Biochemist: The target is a DP-EP family protein from an unclassified Pseudoalteromonas.

Target sequence: MLPTLTPYIFNVDITINDNDEAIITYYENDKVVSGGGSVVDANSIGLYIIKNHPSNEGITFFDVEFSEVEGFEESCAKEDFAGALIKGGRAICVYDSNENTGRTCMRFVVERDGKTYKSPDPQVENDRKPN

Starting binder: MTEKEKEIRRIIFDYFQKIAKYIVEEGQEGKGAKIIYRELRLALEDKLYDLNEEEKKETRKMIKKLKKLEKQ

The two are predicted to dock like this:
């Protein structure tokens, strides 16, 4: 069965908190939507664009990381994911092939003034739909 | 995943990166993104003849979404 890619386009605001974490607020069609990795559905492409606001000045995407979820290490599906920086980190594109069932942590890494900051603990669950 | 499914996914991701560059520069309503959505739709339509029935069904769903996006 050929899975369908579902494109998602988000605008984001990024705040670096007192714990040096990058807190990301996601907007779809000007509405705040779910936070973290749950906004990238299985079998999808996500595009995350930093809003052109003064509060985001100097902040760019640096990377996106995929890792094991504690307690689900053997079911990690991180090989399903790929990321690409767009326009020098003004945006980042994430691809999820949904080839493997599993749970994976997806963390955005942003940069400001030469220092990187990671988003806290989002999870993406890949699940092939039941027959 | 079949080799045809892998090829289609690569095509979609490659074109979407081009779309993403236009969206960042011009916004979602810009003409550049719409042109590339149309190009992707045409590329997918060109692949339909090589696909089995299940693959055609899923590819036609994406084609329908692209038709909406290229007009917006």
């Amino acid at each position: 069965m050929l899975p369908t890619l579902t494109p998602y386009i988000f605008n984001v605001d990024i705040t670096i908190n007192d714990n040096d974490e990058a807190i990301i607020t996601y907007y779809e069609n000007d509405k705040v939507v779910s936070g973290g990795g749950s906004v990238v559905d299985a079998n999808s492409i996500g595009l995350y664009i930093i809003k052109n606001h003064p509060s985001n000045e100097g902040i760019t995407f640096f990377d996106v990381e995929f890792s094991e979820v504690e307690g689900f290490e053997e079911s990690c599906a991180k090989e399903d994911f790929a990321g690409a920086l767009i326009k020098g980190g003004r945006a980042i594109c994430v691809y999820d092939s949904n080839e493997n069932t599993g749970r994976t942590c997806m963390r955005f890494v942003v940069e400001r003034d030469g220092k990187t900051y990671k988003s806290p603990d989002p999870q993406v669950e890949n699940d092939r739909k039941p027959n | 995943m079949t080799e045809k499914e892998k090829e289609i996914r690569r095509i979609i991701f490659d074109y979407f990166q081009k779309i993403a560059k236009y969206i960042v520069e011009e916004g979602q309503e810009g003409k550049g993104a719409k042109i590339i959505y149309r190009e992707l739709r045409l590329a997918l339509e060109d692949k339909l003849y090589d696909l089995n029935e299940e693959e055609k069904k899923e590819t036609r769903k994406m084609i329908k979404k692209l038709k909406k996006l290229e007009k917006q």

Structural biologist: All the structures and outcomes here are computed predictions, with no experimental test behind them.

Biochemist: The first round changes the binder's glutamate 5 to leucine, glutamine 17 to leucine, glutamine 28 to lysine and glutamate 58 to phenylalanine. What happens?

Structural biologist: It ranks worse, so the starting binder remains the parent sequence. Originally, Glu5 and Gln17 in helix 1 rest against the target's Leu2 and Ala84, and loop residue Gln28 meets its Ile9. The variant has no reliable placement, so the cause is unclear.

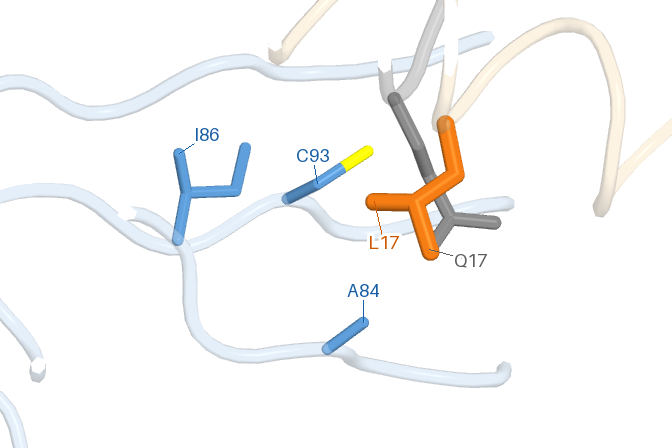
Glutamine 17 to leucine near target Ala84, Ile86 and Cys93, with the old side chain gray, the new one orange and target residues blue. Each close-up shows one of several predicted models, with close polar atoms joined by dashes; the discussion ignores those that don't recur across predictions.

Biochemist: What about arginine 9 to leucine, alanine 20 to phenylalanine, glutamate 55 to isoleucine and glutamate 58 to leucine?

Structural biologist: That ranks far worse, with no convincing docking. The binder's Arg9 hydrogen-bonds to the target's Asn43 and Ser97 backbone, which a leucine side chain cannot do. Its Ala20 already sits against target Leu47 and Ile86, so phenylalanine may crowd them. Either could contribute.

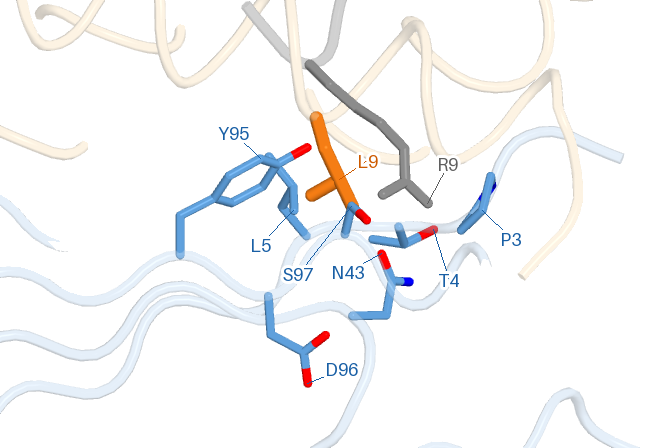
Arginine 9 to leucine, overlaid on the parent's pose, near target Pro3, Asn43 and Ser97.

Biochemist: And glutamate 5 to asparagine, lysine 6 to histidine, phenylalanine 16 to valine and glutamate 58 to tryptophan?

Structural biologist: The ranking hardly moves, so the parent sequence stays. The binder's Phe16 spans the target's Pro7, Ile45, Leu47 and Cys93, while the smaller valine keeps only Ile45. The binder shifts, however, and its Arg9 and Phe13 find new packing, which may compensate.

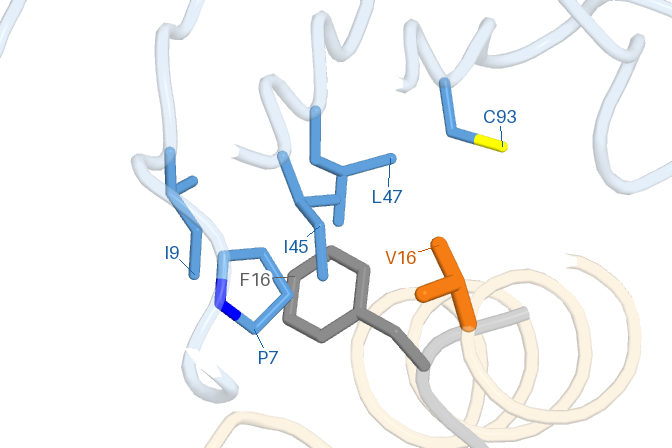
Phenylalanine 16 to valine beside target Pro7, Ile45, Leu47 and Cys93.

Biochemist: How do arginine 9 to glutamate, phenylalanine 13 to isoleucine, lysine 21 to methionine and glutamate 25 to histidine fare?

Structural biologist: They rank far worse, and the complex is uncertain. In the parent, Phe13 lies on the target's Ile45, Cys93 and Tyr95, and Glu25 forms salt bridges with its Lys87 and Arg90. Removing that ring and that acid while reversing the charge at position 9 probably strips away too much.

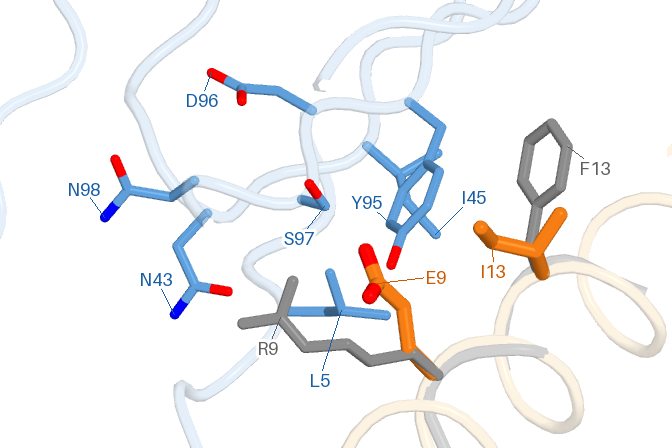
Arginine 9 to glutamate and phenylalanine 13 to isoleucine, overlaid on the parent's pose, near target Asn43, Ile45 and Tyr95.

Biochemist: Next come methionine 1 to asparagine, alanine 20 to tryptophan, valine 24 to aspartate and glutamate 54 to phenylalanine.

Structural biologist: This variant ranks worse and cannot be placed with confidence. The binder's Val24 normally nestles against the target's Ile49, Lys87 and Arg90. Aspartate might suit those positive charges but sacrifices nonpolar packing, and tryptophan may be too bulky at position 20.

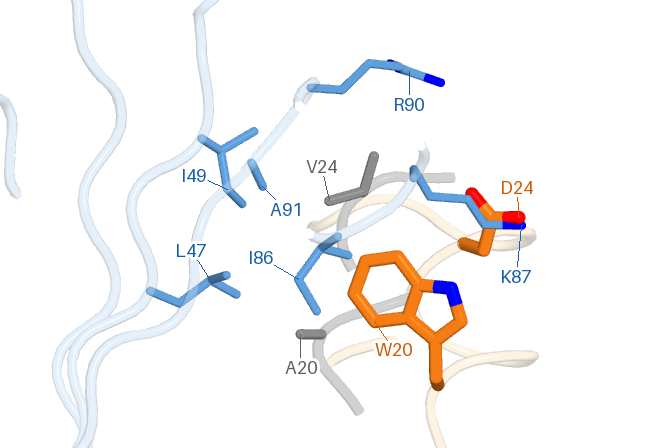
Alanine 20 to tryptophan and valine 24 to aspartate, overlaid on the parent's pose, near target Leu47, Ile49, Ile86 and Arg90.

Biochemist: What of glutamate 5 to histidine, isoleucine 8 to histidine, tyrosine 37 to histidine and glutamate 58 to arginine?

Structural biologist: It ranks about level and isn't kept. In helix 3, Glu58 only grazes the target's Leu2, whereas Arg58, in a shifted pose, forms a salt bridge with target Glu99 and a hydrogen bond to the Ser97 backbone. Repulsion from the target's nearby Arg128, and the loss of binder Arg9's bond to Ser97, may cancel those gains.

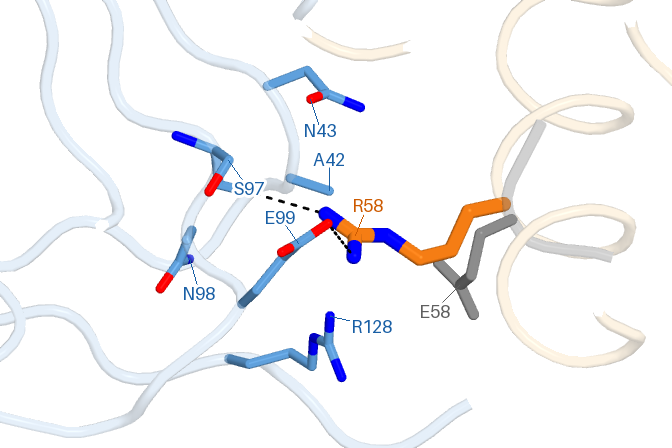
Glutamate 58 to arginine, with the parent overlaid on the new pose, near target Ser97, Glu99 and Arg128.

Biochemist: And phenylalanine 16 to tryptophan with lysine 65 to arginine?

Structural biologist: Essentially a tie, leaving the parent sequence in place. The binder's Trp16 keeps the target's Pro7 and Ile45 but loses Leu47 and Cys93, so the larger ring brings no wider contact here. Its Arg65 merely brushes target Leu5 and Thr6.

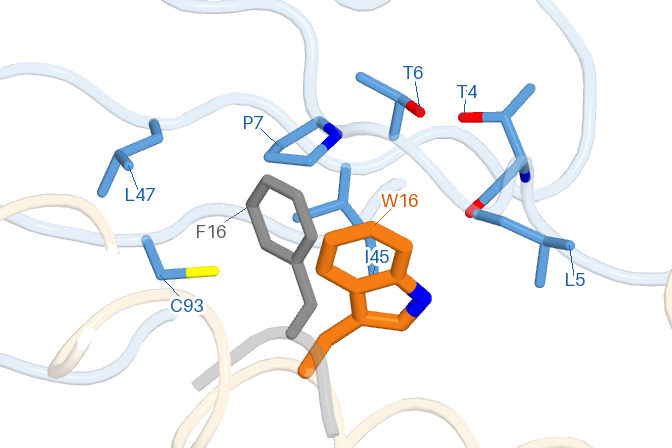
Phenylalanine 16 to tryptophan among target Pro7, Ile45, Leu47 and Cys93.

Biochemist: What do arginine 9 to methionine and glutamate 58 to valine do?

Structural biologist: The design ranks far worse, without a dependable pose. Methionine is long but lacks arginine's hydrogen-bond donors for the target's Asn43 and Ser97. Since binder position 58 makes little contact and tolerates tryptophan or arginine in other rounds, losing Arg9 is the likelier cause.

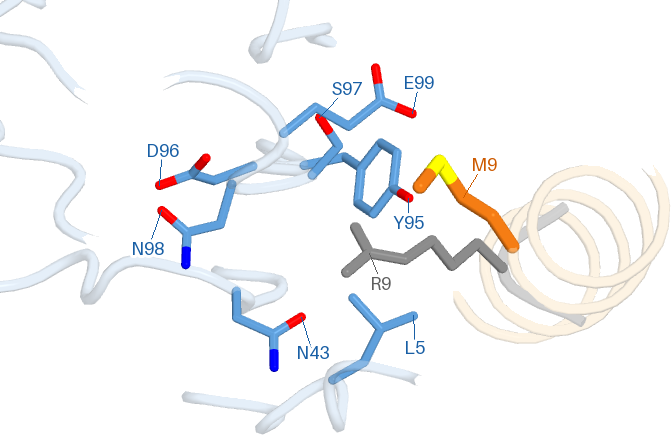
Arginine 9 to methionine, overlaid on the parent's pose, near target Asn43, Tyr95 and Ser97.

Biochemist: How about isoleucine 12 to tyrosine and tyrosine 37 to aspartate?

Structural biologist: That pair ranks worse, and its docking is unresolved. The binder's Ile12 leans on the target's Leu5, where tyrosine may fit poorly. Its Tyr37 has no steady target contact, though aspartate could destabilize helix 2.

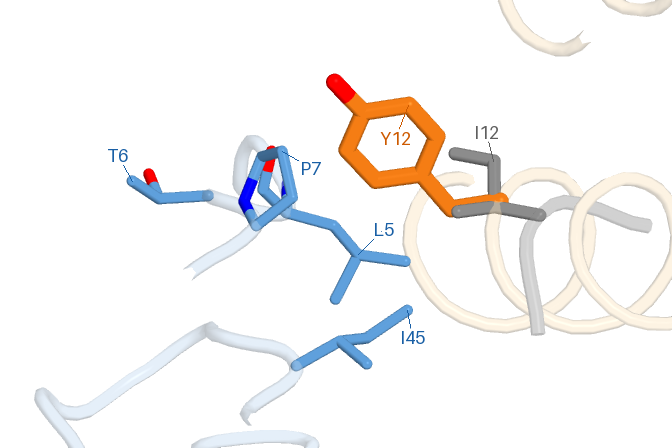
Isoleucine 12 to tyrosine, overlaid on the parent's pose, near target Leu5, Pro7 and Ile45.

Biochemist: And lysine 65 to arginine with lysine 67 to glutamate?

Structural biologist: There is no real change in rank, and neither is kept. Both lie in helix 3: position 65 skims the target's Leu5 with either side chain, and position 67 stays off the interface.

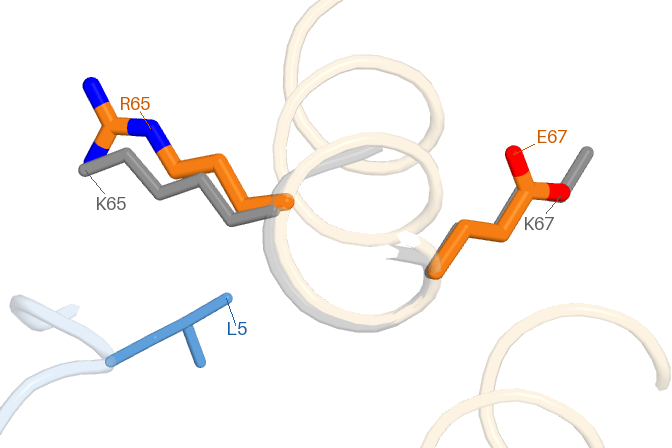
Lysine 65 to arginine and lysine 67 to glutamate, with the parent overlaid on the new pose and target Leu5 drawn.

Biochemist: What follows from isoleucine 8 to methionine and phenylalanine 13 to isoleucine?

Structural biologist: A worse ranking, with no trustworthy placement. The binder's Ile8 scarcely reaches the target's Leu2, so suspicion falls on position 13. A branched isoleucine probably cannot cover target Ile45, Cys93 and Tyr95 as a flat ring does.

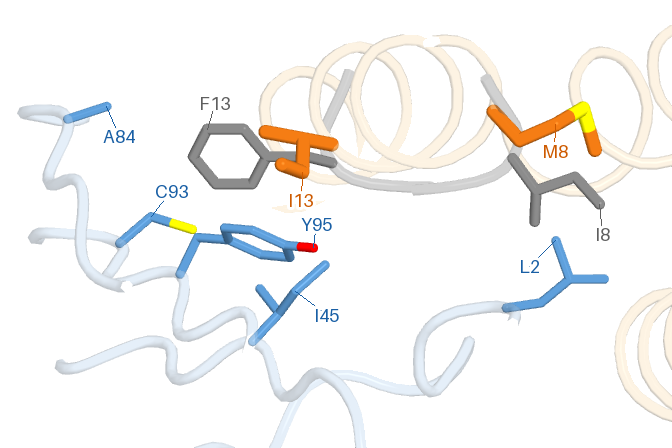
Phenylalanine 13 to isoleucine and isoleucine 8 to methionine, with target Leu2, Ile45, Cys93 and Tyr95.

Biochemist: What about alanine 20 to glycine and lysine 21 to glutamate?

Structural biologist: This ranks better and becomes the parent sequence. The binder's Gly20 only brushes the target's Leu47 and Ile86, while Glu21 keeps lysine's packing against target Ile86 and Lys87. An acid beside Lys87 plausibly relieves repulsion, although no new salt bridge appears. Losing the methyl group may also let helix 1 resettle, as its Ile12 now reaches target Ile45.

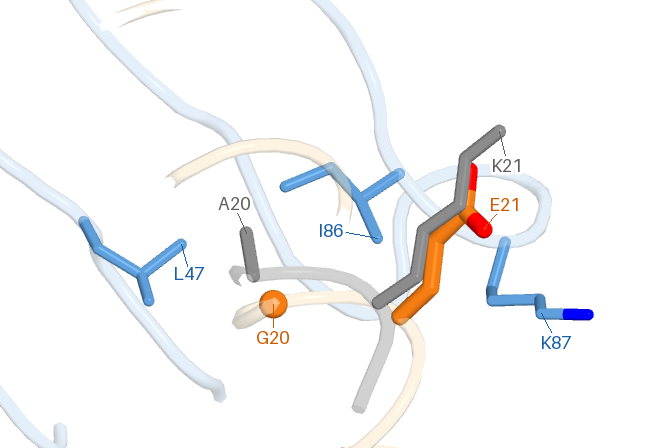
Lysine 21 to glutamate and alanine 20 to glycine beside target Leu47, Ile86 and Lys87.

Biochemist: Then come phenylalanine 16 to tryptophan, methionine 62 to isoleucine, lysine 64 to glutamate and lysine 65 to arginine.

Structural biologist: Together they rank better, and all carry forward. In this parent, Phe16 contacts the target's Pro7 and Ile9. Tryptophan adds Ile45 and Cys93, plus a hydrogen bond to the target's Tyr8 backbone that phenylalanine's ring cannot donate. The binder's Arg65 meets target Pro7 as position 62 leaves it. The mutations at 16 and 65 give only a tie in the earlier round, so the gain may depend on the changes at 20 and 21, or at 62 and 64.

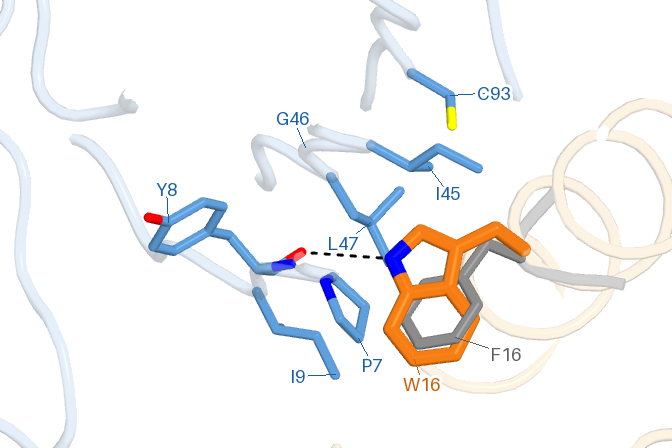
Phenylalanine 16 to tryptophan among target Pro7, Tyr8, Ile9, Ile45 and Cys93.

Biochemist: And isoleucine 19 to valine, glutamate 21 to glutamine, glutamate 54 to aspartate and arginine 65 to glutamate?

Structural biologist: That set ranks far worse. Binder positions 19, 54 and 65 lose touch with the target's Leu47, Met1 and Pro7, respectively. Gln21 retains its packing but has no charge to complement target Lys87, and the binder's Trp16 loses Cys93. These losses may add up.

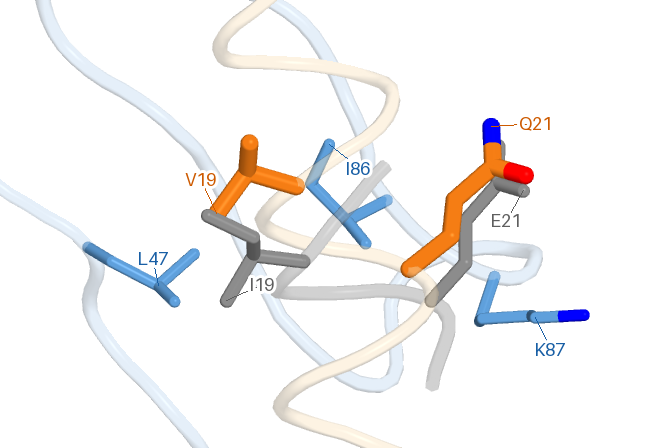
Glutamate 21 to glutamine and isoleucine 19 to valine, with target Leu47, Ile86 and Lys87.

Biochemist: How do glutamate 25 to aspartate, isoleucine 35 to arginine, lysine 47 to methionine and lysine 68 to glutamate compare?

Structural biologist: They rank better, giving a new parent sequence. The shorter Asp25 keeps the salt bridge to the target's Lys87 but drops Arg90, and the other mutated positions make no steady target contact. Meanwhile the binder's Arg9 now bonds to the backbone of target Asn43 and meets Ile45. The contacts don't clearly explain the gain.

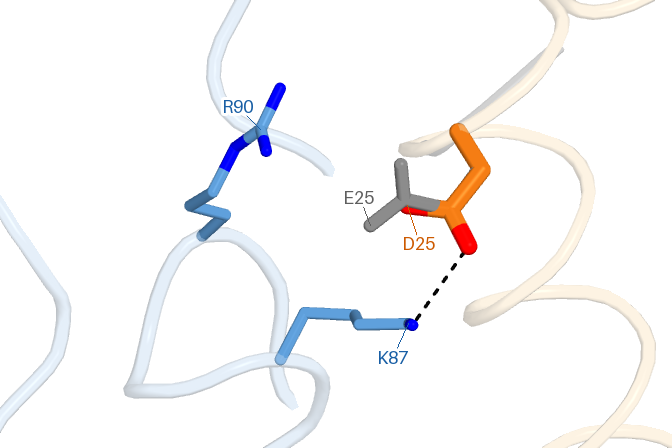
Glutamate 25 to aspartate beside target Lys87 and Arg90.

Biochemist: What about glutamate 5 to proline, isoleucine 8 to valine, aspartate 25 to methionine and glutamate 55 to glutamine?

Structural biologist: The result ranks far worse, with no clear binding mode. The parent's Glu5 and Ile8 contact the target's Leu2 and Leu5. Proline and valine may unsettle that part of helix 1, and methionine cannot keep the salt bridge to target Lys87.

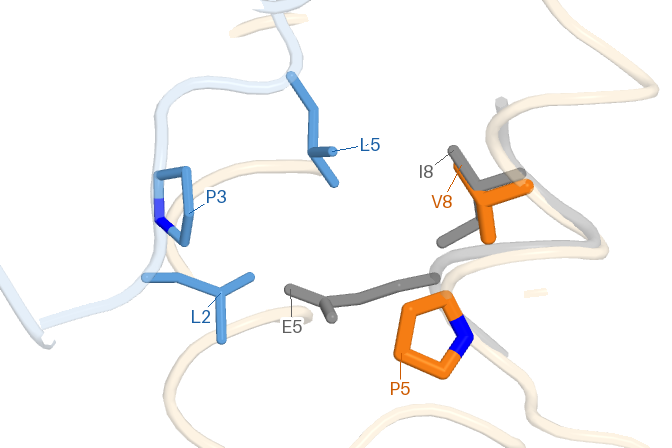
Glutamate 5 to proline and isoleucine 8 to valine, overlaid on the parent's pose, near target Leu2, Pro3 and Leu5.

Biochemist: Which design is best overall?

Structural biologist: The one from the round that introduces Asp25. It ranks far better than the start, and its interface is predicted with confidence.

Final binder: MTEKEKEIRRIIFDYWQKIGEYIVDEGQEGKGAKRIYRELRLALEDMLYDLNEEEKKETRKIIERLKELEKQ

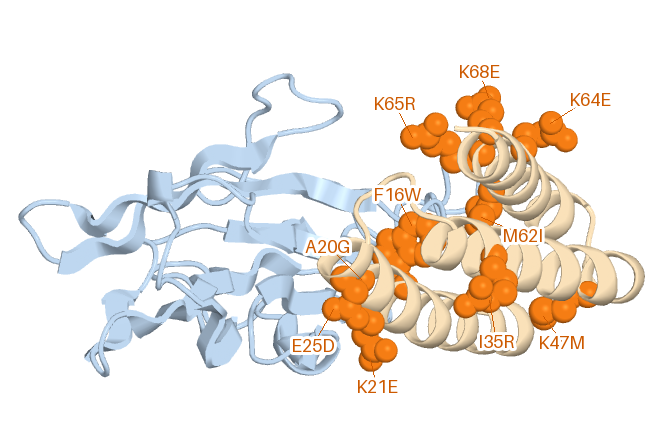
The whole final complex, with the target pale blue, the binder pale orange and side chains that differ from the start as orange spheres.

Biochemist: So what does this target want from a binder?

Structural biologist: The predictions favor a helix laying aromatic side chains across the target's nonpolar strand residues: Phe13 on Ile45, Cys93 and Tyr95, and, in the final background, Trp16 on Pro7, Ile9 and Leu47 with a hydrogen bond to the Tyr8 backbone. At one end, they favor binder Arg9 donating hydrogen bonds to the target's Asn43 and Asp96 backbones. At the other, they favor a tiny residue at binder position 20, nonpolar Val24, and acids at 21 and 25 beside target Lys87. The binder's Ile8, Ile12 and Ile62 add aliphatic packing against the target's N-terminal loop.

They disfavor variants that replace Arg9 or Phe13, add bulk at 12 or 20, remove the acids near target Lys87, or put proline in helix 1. Because the mutations come in groups, each preference is an inference, and keeping Arg9 has the most consistent support.